The starting design is a 120-residue nanobody that sits against a mostly helical surface of its target, a class II flagellar assembly regulator from Rhizobiaceae. All three of its CDR loops take part, and its framework meets a target loop near the N-terminus. Every structure and every effect on binding described here comes from computation, not experiment.

Target sequence: MQGSVMQETGSAPERTGMDIVNELIVALVTASNDVETLERQDARRLIEAAIRQIGDLQAQQGVGDDGAATALERVASDLERLTPDALQRELRHGADILRRLQPTIDPEPVLPAHQPDGGDGGNY

Starting nanobody: EVQLVESGGGLVQAGGSLRLSCAASGFRLKYLSVYWYRQAPGKEREWVAAIDLLGVTQYADSVKGRFTISRDNSKNTVYLQMNSLKPEDTAVYYCNVMVFGLDGISEDYWGQGTQVTVSS

Computed backbone of the complex, before any changes:
């Protein structure tokens, strides 16, 4: 479609489900580089989000859980007891799983974000 | 416990400048994209600017060249520098993030807003 669709005047870029997954992947990697100062609540937020997105992507693609989400559920259960090195590995592992589950089709650019209204139809 | 607080609004003459702040507590903005929106009386809320967690910025055409969004992760704060203000910039300005909850479910958070009034 025309290149200007993502730059509609006055409209935020639409935020798609793939954009949320991309943002989560970057957040997991960024957090993995900050494990010495990363608060446990932020780590939990990211790990739990990864578990949900993995499950959603697997269901969307019609594939069964190969144990990836279950392994991260155990990480979430033991989160307060993980060493920084272990936490780093698990955050990166979550990002890697999500990256492999992403569709191979080019996603919509991130520029279209959700508007507070319901105008999604015109600003994809 | 999760909060966004906008500040820095006020009354300014056309052509003037203001800097808005969006300070977060209860979570780190470092891992999130942050959006500024505004709503003028009787109008729908409209997007103004965004900055992603890598620092990449985007702007609505109506503010390009006049507004600058930035982040200071050490202060857990995002800023909107507003220059060359026009009366049509008068609105309540809101910052917005999508925060992953402790259960992993995404939730949109909005601040209470800060009023910007530009007199002609």
């Amino acid at each position: 479609m025309q290149g200007s669709v993502m730059q509609e005047t006055g409209s935020a870029p639409e935020r798609t489900g793939m954009d949320i997954v991309n943002e989560l992947i970057v957040a997991l990697v960024t957090a993995s580089n900050d494990v010495e100062t990363l608060e446990r609540q932020d780590a939990r937020r990211l790990i739990e989000a990864a578990i949900r997105q993995i499950g959603d992507l697997q269901a969307q693609q019609g594939v069964g859980d190969d144990g990836a989400a279950t392994a991260l559920e155990r990480v979430a259960s033991d989160l307060e007891r993980l060493t920084p090195d272990a936490l780093q590995r698990e955050l990166r592992h979550g990002a890697d799983i999500l990256r492999r589950l992403q569709p191979t089709i080019d996603p919509e650019p991130v520029l279209p974000a959700h508007q507070p209204d319901g105008g999604d139809g015109g600003n994809y | 416990e999760v909060q966004l607080v906008e500040s820095g609004g006020g009354l300014v003459q056309a052509g003037g400048s203001l800097r808005l702040s969006c300070a977060a507590s209860g979570f780190r903005l470092k891992y999130l994209s942050v959006y500024w929106y505004r709503q003028a009386p009787g109008k729908e809320r409209e997007w103004v600017a965004a900055i992603d967690l890598l620092g990449v910025t985007q702007y609505a055409d109506s503010v390009k060249g006049r507004f600058t969004i930035s982040r200071d992760n050490s202060k857990n704060t995002v800023y909107l520098q507003m220059n060359s203000l026009k009366p049509e910039d008068t609105a309540v300005y809101y910052c917005n993030v999508m925060v992953f909850g402790l259960d992993g479910i995404s939730e949109d958070y909005w601040g209470q807003g800060t009023q910007v009034t530009v007199s002609s």

Residues are numbered sequentially along each chain, not by an antibody scheme. The binder's CDR1 makes polar contacts with target Glu23, Asp34 and Arg45, while CDR2 rests on target Val26 and Ala27. CDR3 covers target Ile20 and Leu24 and the helix from Gln41 to Arg52. The binder's framework Trp47 lies against target Ser11, Ala12 and Pro13.

Is predicted binding enhanced by the F27Y and F100Y variant? Binder Phe27, in CDR1, only grazes target Asp42 and Arg45. Binder Phe100, in CDR3, lies against target Ile20, Leu24, Arg45 and Ala49, with a backbone hydrogen bond to Arg45.

No, it is essentially unaltered, and the starting sequence remains the working design. The pose shifts: Tyr27 settles against target Asp42 and Arg45, while Tyr100 leaves target Ile20. Binder Gly26 and Arg28 lose their contacts with target Arg45 and Asp42, respectively, so gains and losses may cancel.

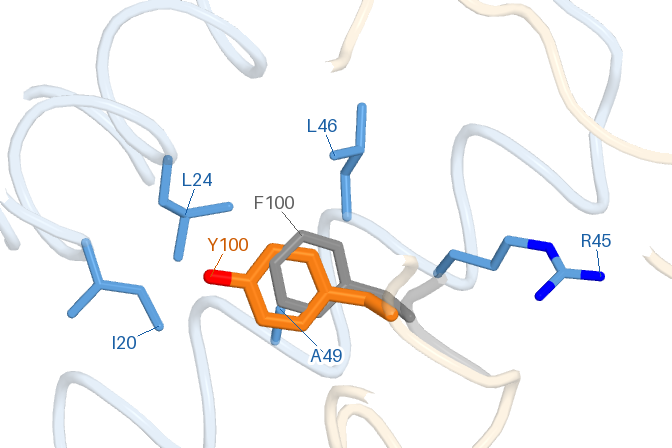
F100Y among target Ile20, Leu24, Arg45, Leu46 and Ala49, with the old side chain gray, the new one orange and target residues blue. In every panel, a dashed line is a polar contact in that particular model; some don't hold up in repeat predictions, and the text doesn't count them.

Is F100Y alone likely to make the binder stickier? It adds a hydroxyl to the CDR3 ring that touches target Ile20, Leu24, Arg45 and Ala49.

Yes, it is predicted to be stickier, and this becomes the working design. In a shifted pose, Tyr100 trades target Ile20 for Leu46 and keeps its other contacts, while binder Met98 also leaves Ile20. The ring may sit better between the target helices, though no new hydrogen bond appears for its hydroxyl. The comparison also suggests that F27Y offset this gain in the previous variant.

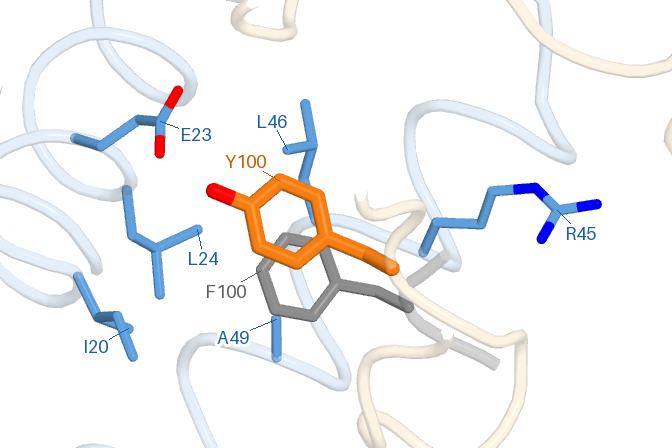
F100Y beside target Ile20, Glu23, Leu24, Arg45, Leu46 and Ala49.

Tighter or looser binding after G101Q and D103E? In the binder's CDR3, Gly101 brushes target Arg45 and Glu48, and Asp103 has a backbone hydrogen bond to target Arg52.

Much looser, by prediction, so neither mutation is kept. The binder adopts a different pose in which neither Gln101 nor Glu103 holds a steady contact. The longer side chains may disturb the turn of the loop, but their separate effects are unknown.

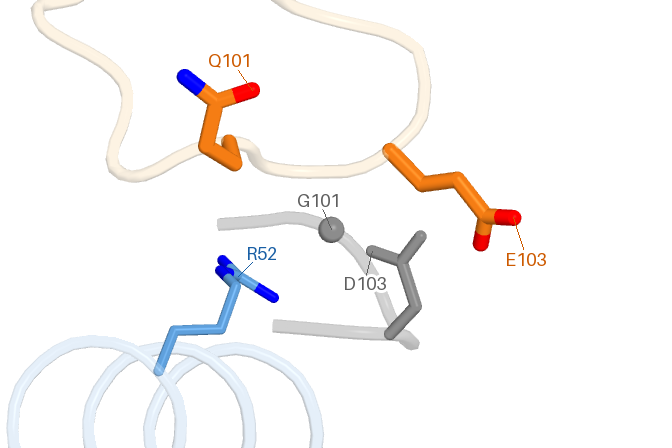
G101Q and D103E near target Arg52, with the old binder overlaid on the new pose.

How would you rate Y100F with E107D as a modification to binding? Both are in CDR3, where binder Tyr100 contacts target Leu24, Arg45, Leu46 and Ala49, and binder Glu107 just reaches target Gln2.

Harmful, the prediction says, and the working design stands. The pose shifts, and Asp107 has no stable partner. Phe100 keeps the backbone hydrogen bond to target Arg45 but stops packing against it, while binder Met98 regains target Ile20. This fits a preference for tyrosine at position 100, although E107D may contribute.

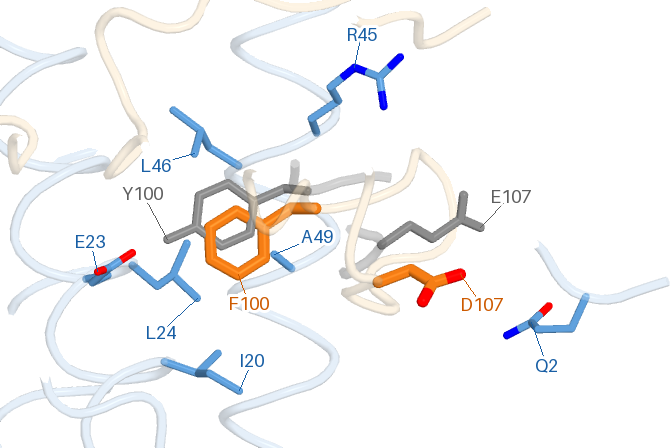
Y100F and E107D with target residues including Gln2, Leu24, Arg45, Leu46 and Ala49.

What happens to binding in the N96Q and Y100M variant? Binder Asn96, at the base of CDR3, hydrogen-bonds to target Arg15, and binder Tyr100 sits among target Leu24, Arg45, Leu46 and Ala49.

It is predicted to drop sharply, and the variant is set aside. No reliable pose emerges, so contacts cannot explain the result. Glutamine may place its amide too far out, or flexible methionine may be a poor substitute for a flat ring.

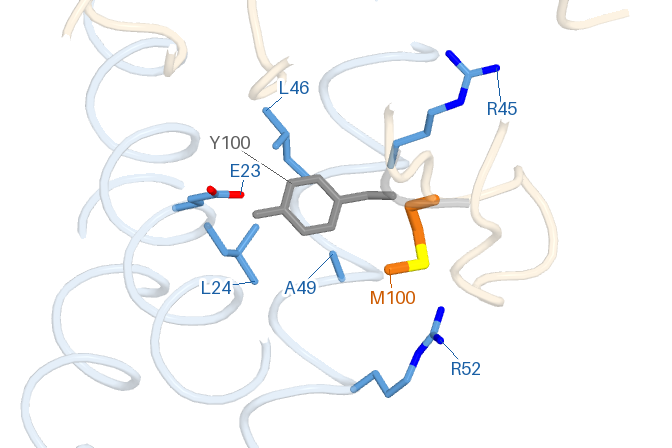
Y100M with target Glu23, Leu24, Arg45, Leu46, Ala49 and Arg52.

How would you characterise the binding outcome of S33H with L54F? Binder Ser33, in CDR1, hydrogen-bonds to target Glu23 through both backbone and side chain. Binder Leu54, in CDR2, rests on target Val26.

Predicted binding is severely impaired, and both mutations are dropped. The binder can no longer be placed with confidence. Each mutation adds bulk at an existing contact, so crowding at either site is a plausible cause.

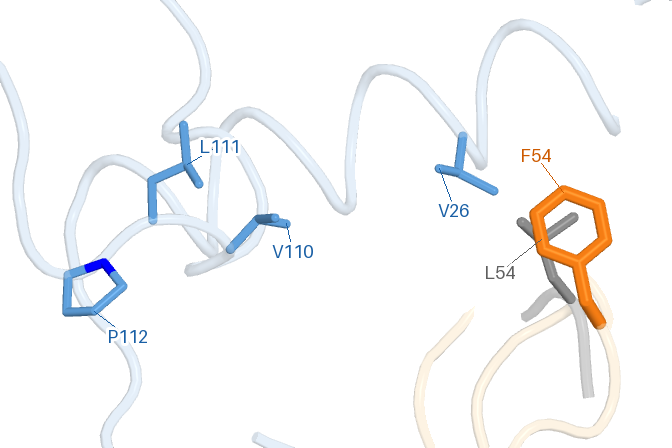
L54F with target Val26, Val110, Leu111 and Pro112.

Is binding to the target enhanced by the F27I variant? A branched aliphatic side chain replaces the CDR1 ring that lightly touches target Asp42 and Arg45.

No, computed binding is greatly diminished, so Phe27 stays. In a shifted pose, Ile27 meets target Arg45 and binder Tyr37 gains target Ala12. However, binder Arg28, Val99 and Tyr100 lose their packing on target Asp42, Arg45 and Leu46, respectively. Since tyrosine also seemed unhelpful here, phenylalanine may have just the shape to support CDR1 and position its neighbours.

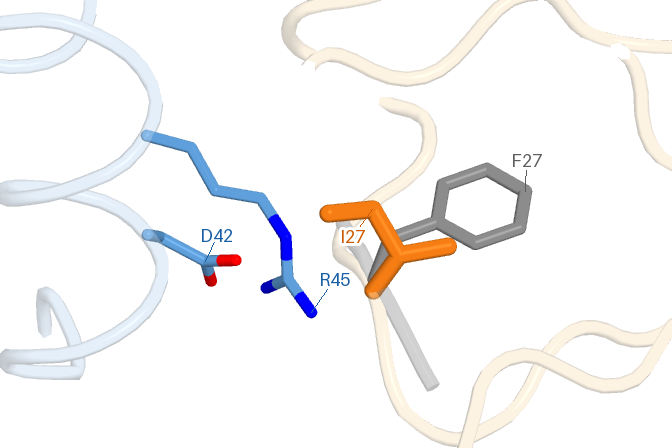
F27I beside target Asp42 and Arg45.

Is I105F likely to make the binder stickier toward the target? Binder Ile105, in CDR3, leans on target Arg52.

No, binding is predicted to be about the same, and the working design keeps Ile105. Phe105 leans on the same arginine, while the pose shifts and binder Arg28 loses target Asp42. An aromatic ring apparently offers little beyond what isoleucine already supplies.

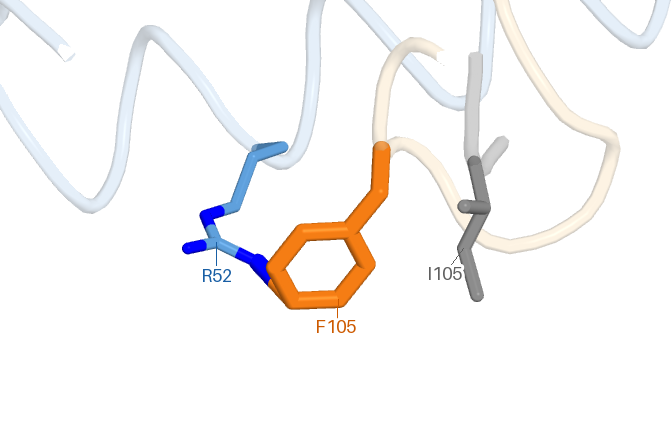
I105F beside target Arg52.

Tighter or looser binding after L102Y and E107N? In the binder's CDR3, Leu102 lies against target Arg44 and Arg45, and Glu107 skims target Gln2.

Far looser in the prediction, and neither is carried forward. The pose shifts, leaving both new residues without a lasting contact. Binder Tyr100 also loses its backbone hydrogen bond to target Arg45 and its packing on Arg45 and Leu46. Perhaps the larger ring cannot fit where leucine did and displaces the loop, though E107N could share the blame.

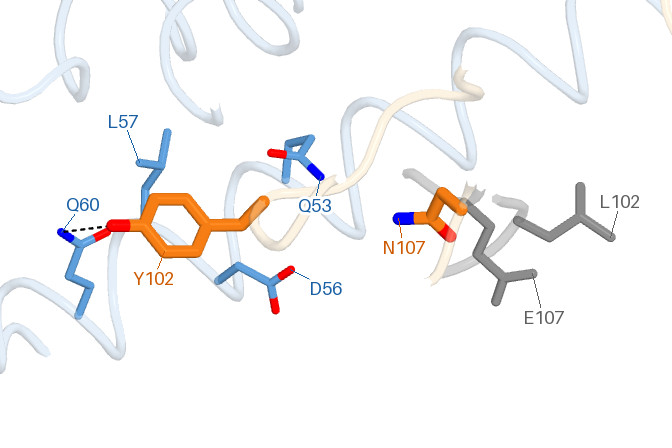
L102Y and E107N with target Gln53, Asp56, Leu57 and Gln60, the old binder overlaid on the new pose.

How would you rate M98Y with S106L? In the binder's CDR3, Met98 makes only glancing contact with target Arg15, and Ser106 has no regular partner on the target.

Beneficial, according to the prediction, and both join the working design. Tyr98 packs against target Arg15 and Leu106 grazes it, while binder Tyr35 gives up its packing there and binder Tyr100 loses target Leu46. A ring against arginine is often favorable, and leucine adds nonpolar surface nearby, but neither mutation can be credited alone.

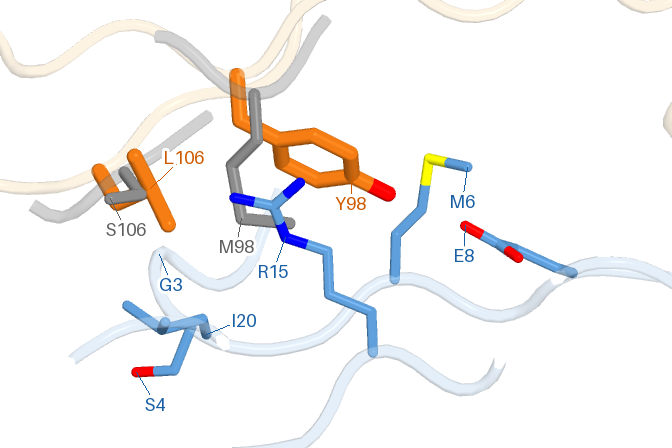
M98Y and S106L with target residues including Met6, Glu8, Arg15 and Ile20.

What happens to binding in the K30R, L32Y and G101D variant? In the binder's CDR1, Lys30 forms a salt bridge with target Asp34, and Leu32 makes no consistent contact. In CDR3, Gly101 brushes target Arg45.

It is expected to go up, and all three enter the working design. Arg30 keeps the salt bridge and adds packing on target Thr30 and Asp34. Tyr32 lightly touches target Arg45 and Leu46, Asp101 only brushes Arg45, and binder Tyr31 gains target Leu46. A snugger CDR1 may explain the gain, although no mutation is isolated.

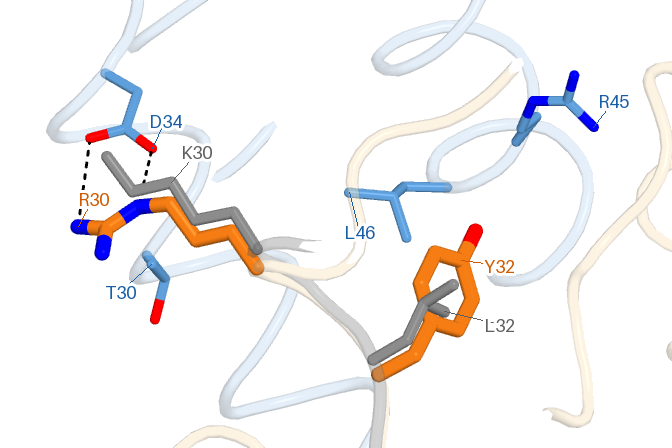
K30R and L32Y with target Thr30, Asp34, Arg45 and Leu46.

How would you characterise the outcome of Y98L, D101G and I105Y? In the working design's CDR3, Tyr98 now only skims target Arg15, Asp101 grazes target Arg45, and Ile105 rests on target Arg52.

Predicted binding is roughly unchanged, so the working design stands. Leu98 packs against target Arg15 and Tyr105 against target Arg52, with Gly101 still grazing target Arg45. Binder Leu102 and Leu106 gain target Arg45 and Ile20, respectively, while binder Arg30 loses target Thr30. Unless opposing effects cancel, neither the ring at 98 nor the charge at 101 seems essential.

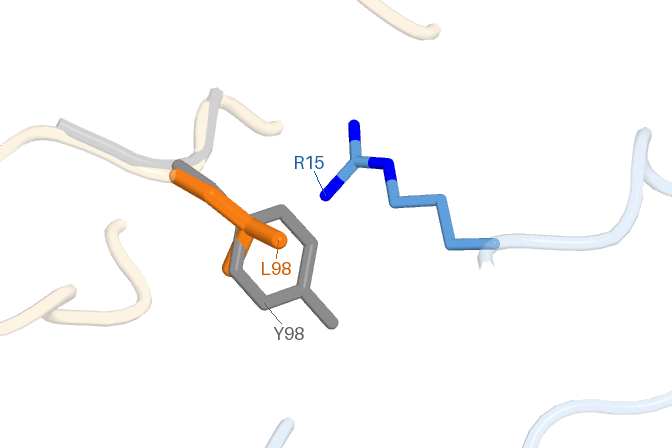
Y98L beside target Arg15.

Is binding enhanced by the S33E, Y100L and D101Q variant? Binder Ser33 hydrogen-bonds to target Glu23. Binder Tyr100 contacts target Leu24, Arg45 and Ala49, and its neighbour Asp101 just reaches that arginine.

No, modelled binding is heavily diminished, and the variant is discarded. There is no dependable pose to inspect. Glu33 could repel target Glu23, and Leu100 lacks an aromatic ring. Gln101 also appeared in an earlier poor variant, so any of the three could contribute.

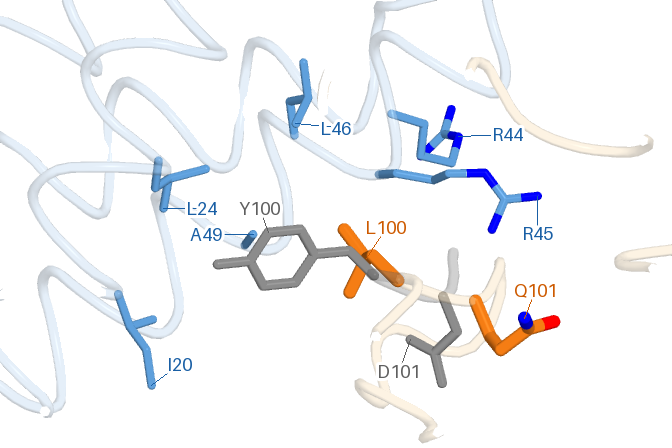
Y100L and D101Q overlaid on the earlier design's pose, with target Ile20, Leu24, Arg44, Arg45, Leu46 and Ala49.

Is Y31S likely to make the binder stickier? Binder Tyr31, in CDR1, nestles among target Thr30, Ala31, Leu38 and Leu46 and hydrogen-bonds to target Asp34.

No, it is predicted to be far less sticky, and Tyr31 stays. This mutation alone leaves the binder without a trustworthy pose. Serine retains a hydroxyl but is probably too short to fill the nonpolar patch or reach target Asp34.

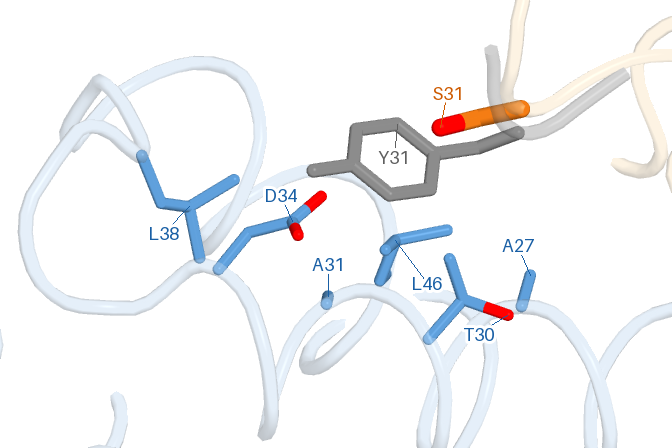
Y31S overlaid on the earlier design's pose, with target Ala27, Thr30, Ala31, Asp34, Leu38 and Leu46.

Tighter or looser binding after Y31I and Y100D? Binder Tyr31 touches target Thr30, Ala31, Asp34, Leu38 and Leu46, while binder Tyr100 touches target Leu24, Arg45 and Ala49.

Much looser, as computed, and the working design is retained. Again no convincing pose is found. Isoleucine lacks tyrosine's reach and hydroxyl, and aspartate would bring charge to a largely nonpolar patch, so either could be costly.

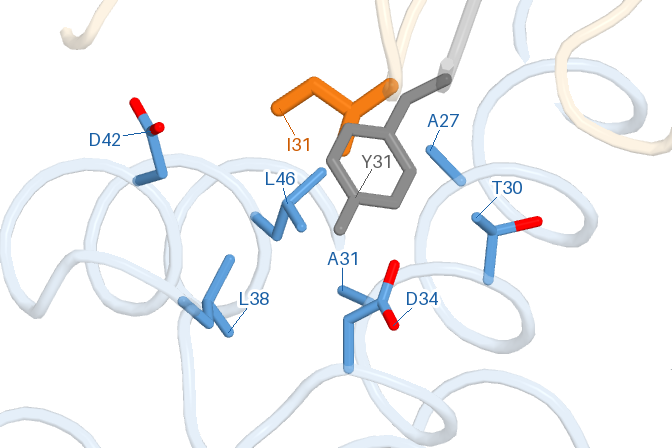
Y31I with target Ala27, Thr30, Ala31, Asp34, Leu38, Asp42 and Leu46.

The best design overall carries K30R, L32Y, M98Y, F100Y, G101D and S106L. It is predicted to bind far better than the start, and its interface is modelled with confidence.

Final nanobody: EVQLVESGGGLVQAGGSLRLSCAASGFRLRYYSVYWYRQAPGKEREWVAAIDLLGVTQYADSVKGRFTISRDNSKNTVYLQMNSLKPEDTAVYYCNVYVYDLDGILEDYWGQGTQVTVSS

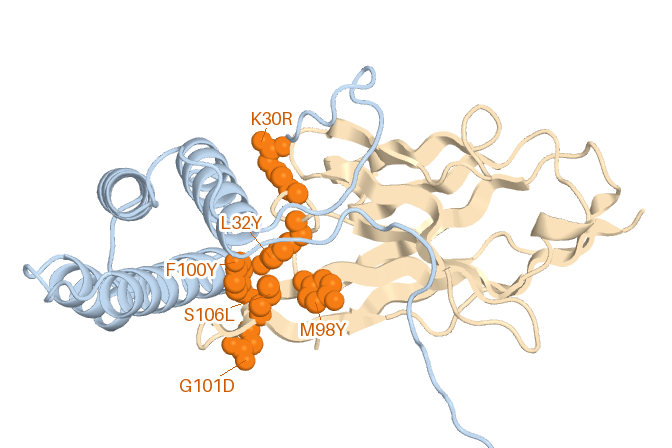
The whole final complex, with the target pale blue, the binder pale orange and side chains that differ from the start as orange spheres.

The predictions favor a binder anchored by two tyrosines. Tyr31 covers target Thr30, Ala31, Leu38 and Leu46 while hydrogen-bonding to Asp34, and Tyr100 sits against target Leu24, Arg45 and Ala49, where it does better than phenylalanine. Around them, the favored binder has a basic residue at 30 for target Asp34, a small hydrogen-bond donor at 33 for target Glu23, and leucines at 54 and 102 for target Val26 and Arg44. It also keeps Phe27, despite that residue's slight direct contact. Binder positions 98 and 105, facing target Arg15 and Arg52, appear to accept either aliphatic or aromatic side chains.

The clearest things to avoid are serine at binder position 31 and isoleucine at 27. With less certainty, because the mutations came in combination, the predictions also disfavor nonaromatic residues at 100, larger side chains at 33, aromatic rings at 54 or 102, glutamine at 96 or 101, and glutamate at 103.